Client: Which surface of the target does this minibinder cover?

Consultant: A largely helical face of a bacterial protein containing a type II restriction endonuclease DpnII-like domain. Aromatic and aliphatic side chains mix there with polar ones, and the binder meets them mainly with its second and fifth helices.

Client: Here is the target: MKRNFDKWFSSFKANISNYQYYVDFEKVLKNVNDIKIELNILNSLLGTNNFENDFQKIVKKYPETLKCIPILLATRRHEIYISEAEETYLFSFETMNYSVEKYTNFMKQTGLSNIFQKCLINNLLDYVLGVEVGLDFHSRKNRAGLLMEKLEKMQQYLWKKLLII

And the starting binder: MSFEELFDSLSDYAKFFVEFIFDYARENGEDPELVEEILRMIMEAKDKGIDPEEFRKKLKKVKDPFLIGMLFNLFLFLN

Consultant: All the structures and binding effects we discuss are computed, not measured.

Client: Will the target be bound less tightly after the binder replacement G69P?

Consultant: Yes, far less tightly, by prediction. Gly69, in the fifth helix, grazes target Tyr127, Gly130 and Val131. With proline, no reliable complex emerges; its ring probably distorts the helix where the proteins approach closely.

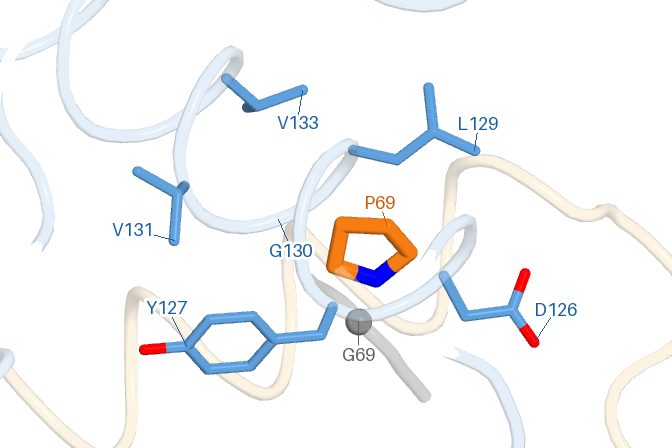
G69P near target Tyr127, Gly130 and Val131, with the old residue gray, the new orange and the target's blue. The close-ups each come from a single predicted structure, whose polar contacts are dashed; the text goes by what most predictions agree on, which may be fewer bonds.

Client: If we introduce N73L, should we expect improvement?

Consultant: No, expect a steep decline. Asn73, in the same helix, rests on target Gly134 and hydrogen-bonds to His138. Leucine cannot make that bond, which may be why this variant finds no convincing placement.

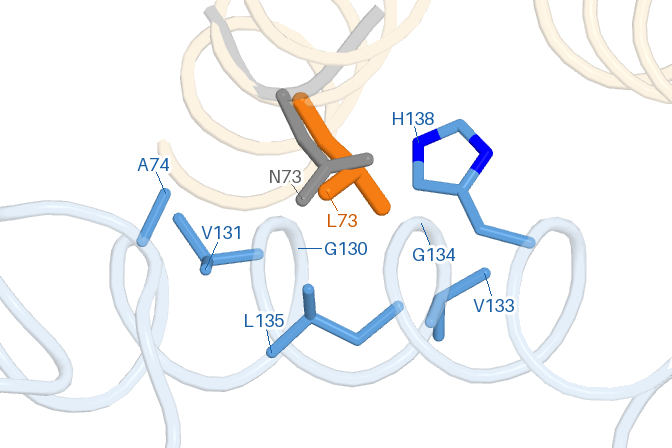
N73L overlaid on the parent's pose, near target Gly134 and His138.

Client: Consider F16W+F20Y. Does it raise, lower or preserve binding?

Consultant: It lowers predicted binding sharply, leaving the docking uncertain. In the second helix, Phe16 contacts target Tyr22, while Phe20 nestles among target Tyr19, Phe25, Val133 and Phe137. Added bulk or a buried hydroxyl could be responsible, but the replacements cannot be judged separately.

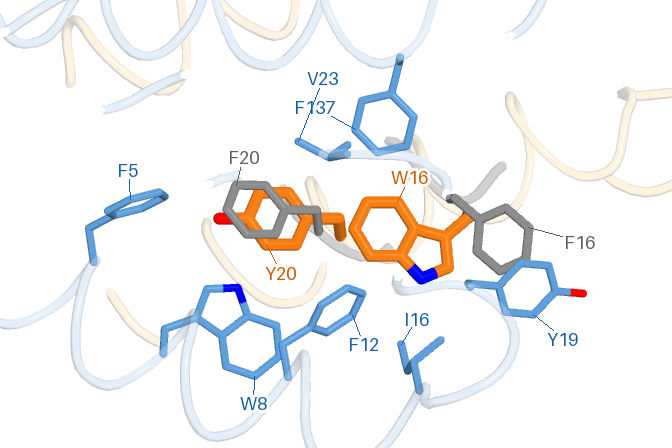
F16W+F20Y with target Trp8, Phe12, Tyr19 and Phe137.

Client: Does F17Y make this a weaker binder?

Consultant: Yes, much weaker in the model. Phe17, also in the second helix, lies against target Gly134, Phe137 and His138. Tyrosine yields no trustworthy arrangement, suggesting that its hydroxyl lacks room or a partner.

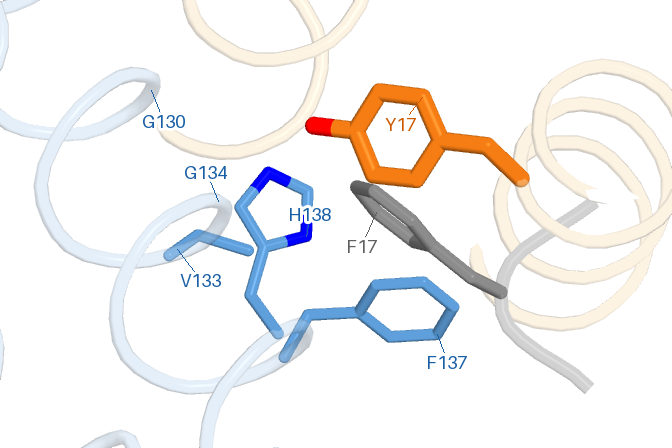
F17Y with target Gly134, Phe137 and His138.

Client: Will the target be held less tightly after R56F?

Consultant: No, more tightly, the prediction says. Arg56, in the fourth helix, touches target Leu120 and the similarly charged Lys118. Phenylalanine keeps the leucine contact and presumably relieves the repulsion. The binder shifts, with its Phe72 reaching target Trp159 and its Ile68 leaving target Ile121. This variant becomes the parent sequence, the basis for comparison.

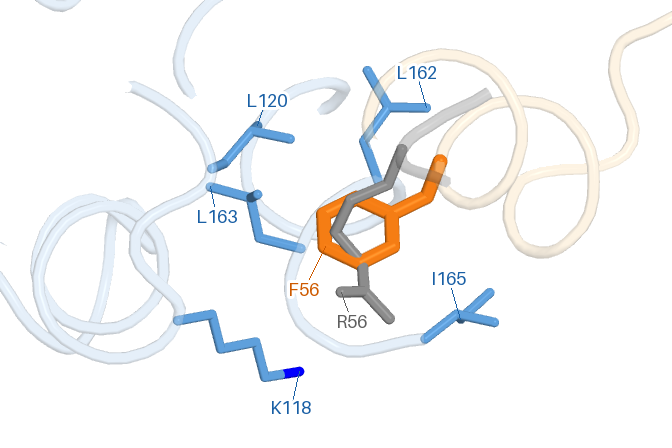
R56F with target Lys118 and Leu120.

Client: Should we expect F20D to improve the binder?

Consultant: No, expect a large decline. Binder Phe20 occupies a hydrophobic patch including target Trp8, Phe25 and Phe137. Aspartate gives no dependable complex, probably because it puts a short, charged group where a ring fits.

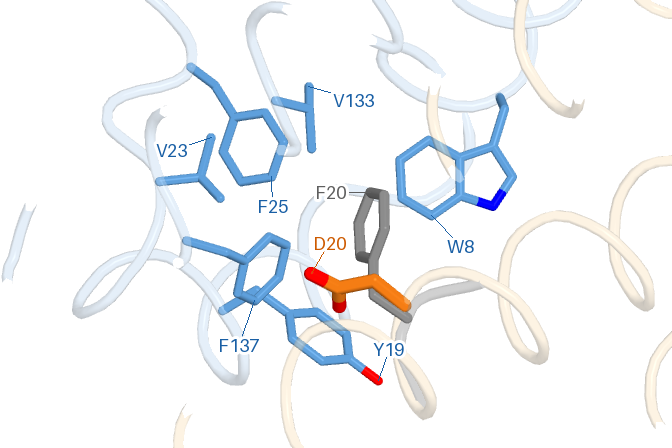
F20D overlaid on the parent's pose, near target Trp8, Phe25 and Phe137.

Client: Take P65K. Is binding raised, lowered or preserved?

Consultant: Greatly lowered, as modelled. Pro65, early in the fifth helix, sits against target Asn123, Asp126 and Tyr127. Lysine leaves the binder without a credible position; despite the nearby negative charge, it may be too long.

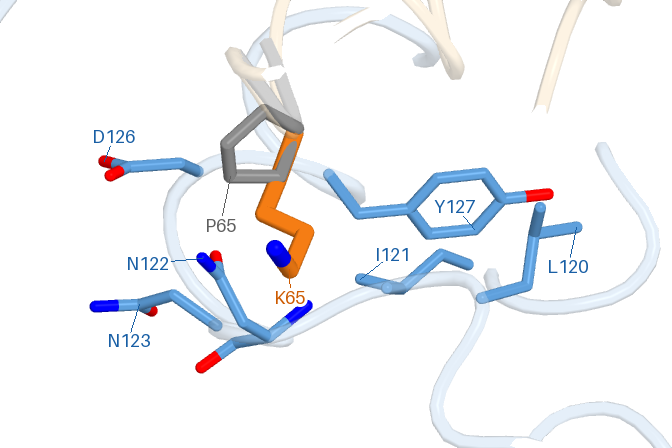
P65K overlaid on the parent's pose, near target Asn123, Asp126 and Tyr127.

Client: Does M70A weaken the binder?

Consultant: Yes, predicted binding is far weaker. Met70 reaches from the fifth helix to target Gly130 and Val133. Alanine reaches only the glycine, probably leaving a gap in the hydrophobic packing.

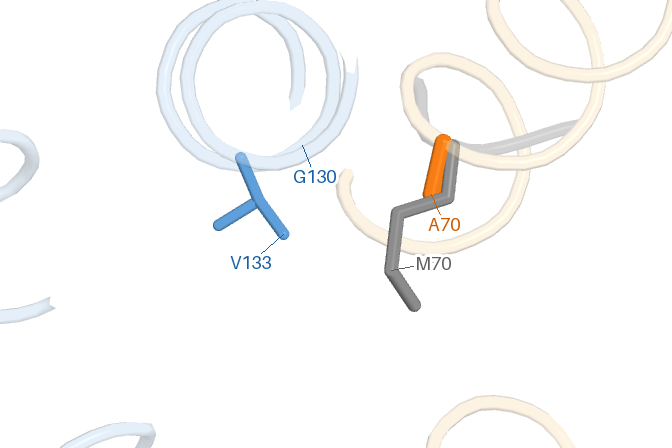
M70A with target Gly130 and Val133.

Client: Will binding be looser after K60L?

Consultant: Yes, much looser, by prediction. Both lysine and leucine touch target Leu120 from the fourth helix. Binder Phe77 loses target Leu147, but the contacts don't really explain so large a drop.

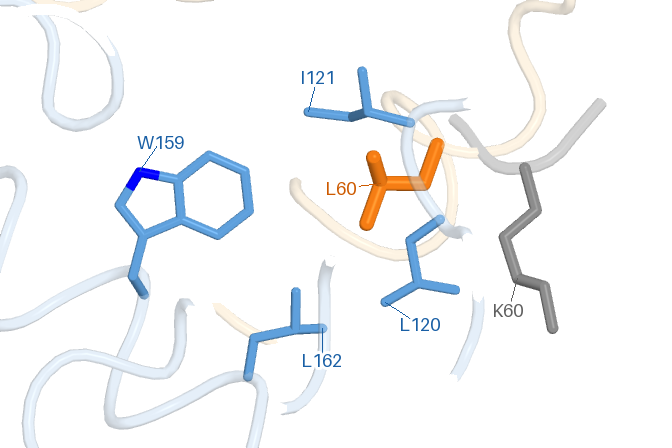
K60L with target Leu120, Ile121 and Trp159.

Client: If we introduce Y13F+F72I, is improvement likely?

Consultant: No, expect a marked decline. In the second helix, position 13 keeps target Tyr22, Arg140 and Lys141 and adds Tyr21; in the fifth, position 72 still touches target Trp159. Losing the hydroxyl at one or the ring at the other could matter, though the contacts offer no clear cause.

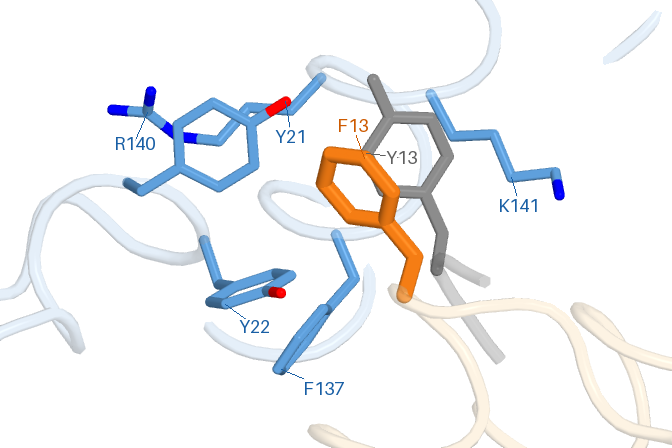
Y13F with target Tyr21, Tyr22, Arg140 and Lys141.

Client: Consider D64S+P65S. Does binding rise, fall or hold?

Consultant: It is predicted to rise. Binder loop position 64 gives up its hydrogen bond to target Asn4. Ser65 keeps proline's contacts with target Asp126 and Tyr127, and hydrogen-bonds to Asn122 and the backbone of Asn122 and Asn123 as the binder shifts. Those bonds plausibly help, although neither replacement is isolated. Both enter the parent sequence.

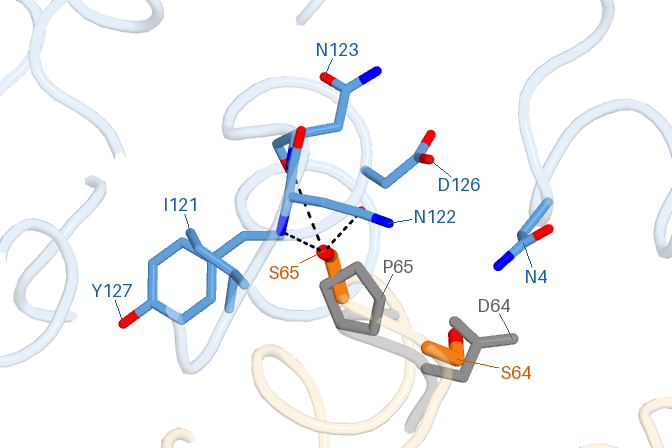
D64S+P65S with target Asn4, Asn122 and Asn123.

Client: Does G69W+N73Y make a weaker binder?

Consultant: Yes, far weaker in the prediction, with no clear way to dock. Binder Gly69 lies close to target Gly130, and binder Asn73 bonds to target His138 and the Val131 backbone. Either large ring might force the helices apart.

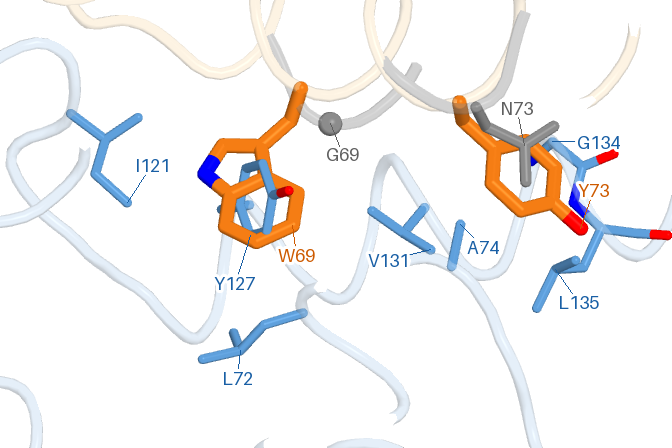
G69W+N73Y overlaid on the parent's pose, near target Tyr127, Val131 and Gly134.

Client: Will the target be bound less tightly after S65Y?

Consultant: Yes, far less tightly, as computed. Tyrosine still bonds to target Asn122 but loses serine's bonds to the target backbone and its contacts with Asp126 and Tyr127. The binder moves, suggesting that this site needs something small.

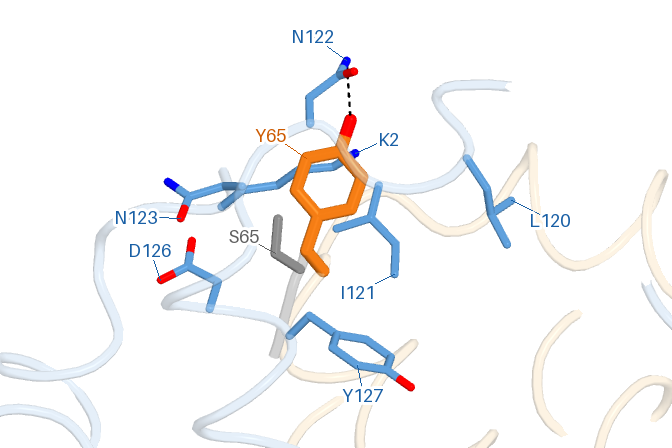
S65Y with target Lys2, Asn122, Asn123 and Tyr127.

Client: With K63L, should we expect a better binder?

Consultant: No, expect a much poorer one. The binder's loop residue Lys63 only brushes target Asn122, and leucine makes no lasting contact. The binder shifts, and its Phe56 backbone loses a hydrogen bond to target Lys118, so the effect may be indirect.

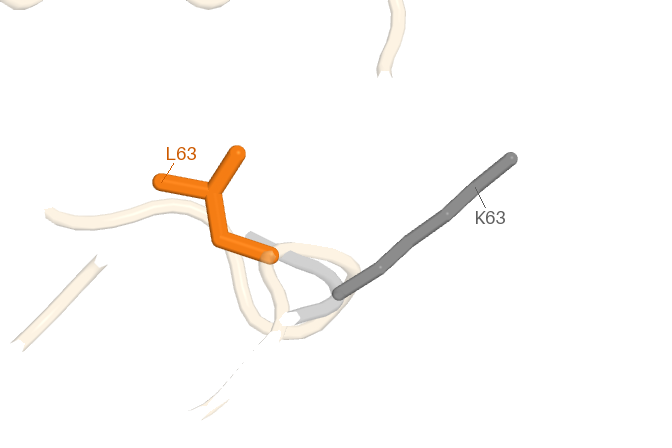
K63L, with no target residue near enough to draw.

Client: Consider N73E. Does it raise, lower or preserve binding?

Consultant: It raises modelled binding. Glutamate gives up asparagine's bond to the target's Val131 backbone, but keeps the His138 bond and adds packing against Leu135 and His138. Unlike leucine, it seems to combine reach with a hydrogen-bond acceptor. It joins the parent sequence.

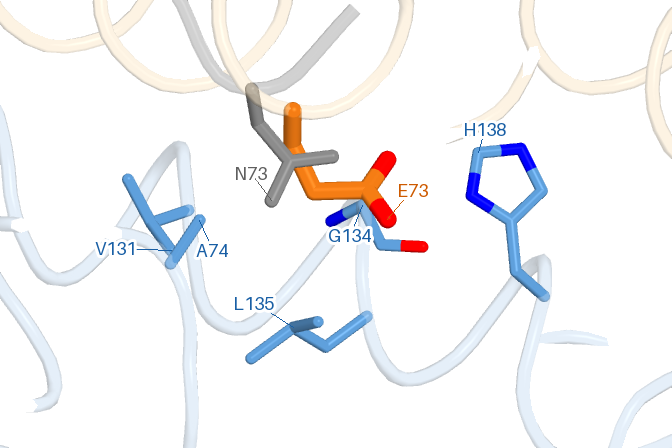
N73E with target Val131, Leu135 and His138.

Client: Does F16A+L76I weaken binding?

Consultant: No, it is predicted to strengthen it. Binder Ala16 retains target Tyr22 and adds Phe137. In the fifth helix, Leu76 only skims target Leu73 and Ala74, whereas isoleucine settles against Ala74 and Gln155. Either replacement could improve the fit, and both are carried forward.

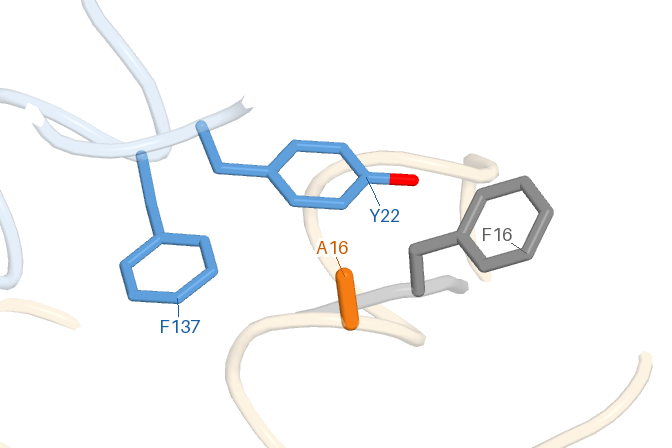
F16A with target Tyr22 and Phe137.

Client: Will the target be held less tightly after D12E?

Consultant: No, about equally tightly, by prediction. Asp12, in the second helix, has no stable target partner. Glutamate reaches target Tyr22, but its hydrogen bond may merely replace one with water. The parent sequence stays unchanged.

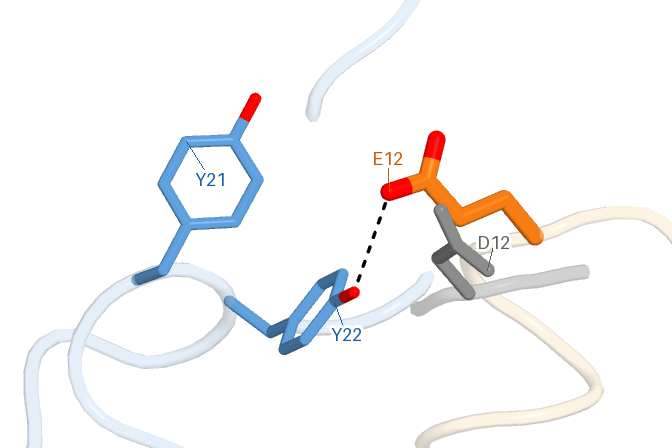
D12E with target Tyr21 and Tyr22.

Client: Which design is best overall?

Consultant: The one carrying R56F+D64S+P65S+N73E+F16A+L76I, predicted to bind far better than the start, with a confidently modelled interface: MSFEELFDSLSDYAKAFVEFIFDYARENGEDPELVEEILRMIMEAKDKGIDPEEFFKKLKKVKSSFLIGMLFELFIFLN

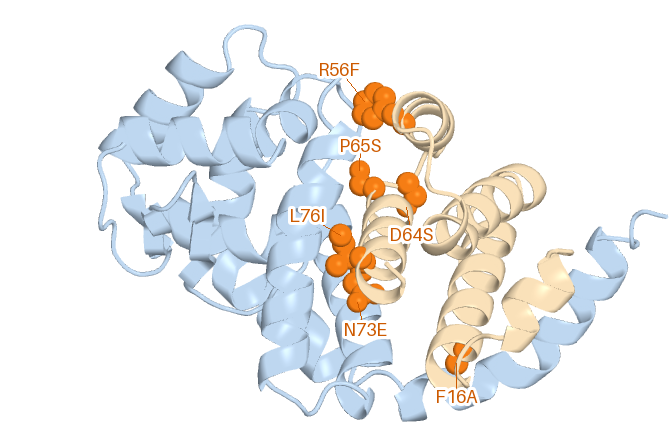
The final complex, with the target pale blue, the binder pale orange and the changed side chains as orange spheres.

Client: So what does this target want from a binder?

Consultant: The predictions favor hydrophobic packing along the target helix from Gly130 to His138, supplied by binder Phe17, Phe20 and Met70, with Phe66 alongside but never varied. They also favor phenylalanine over arginine at binder position 56, near target Lys118, a small hydrogen-bonding residue at 65, and an acceptor such as glutamate at 73, facing target His138. Ser64 with Ser65, and Ala16 with Ile76, are supported only as pairs.

On the binder, they favor keeping Gly69, Lys60 and Lys63, and Tyr13 together with Phe72. They argue against a hydroxyl at 17, a negative charge at 20, bulk at 65, a short side chain at 70 and a purely hydrophobic one at 73.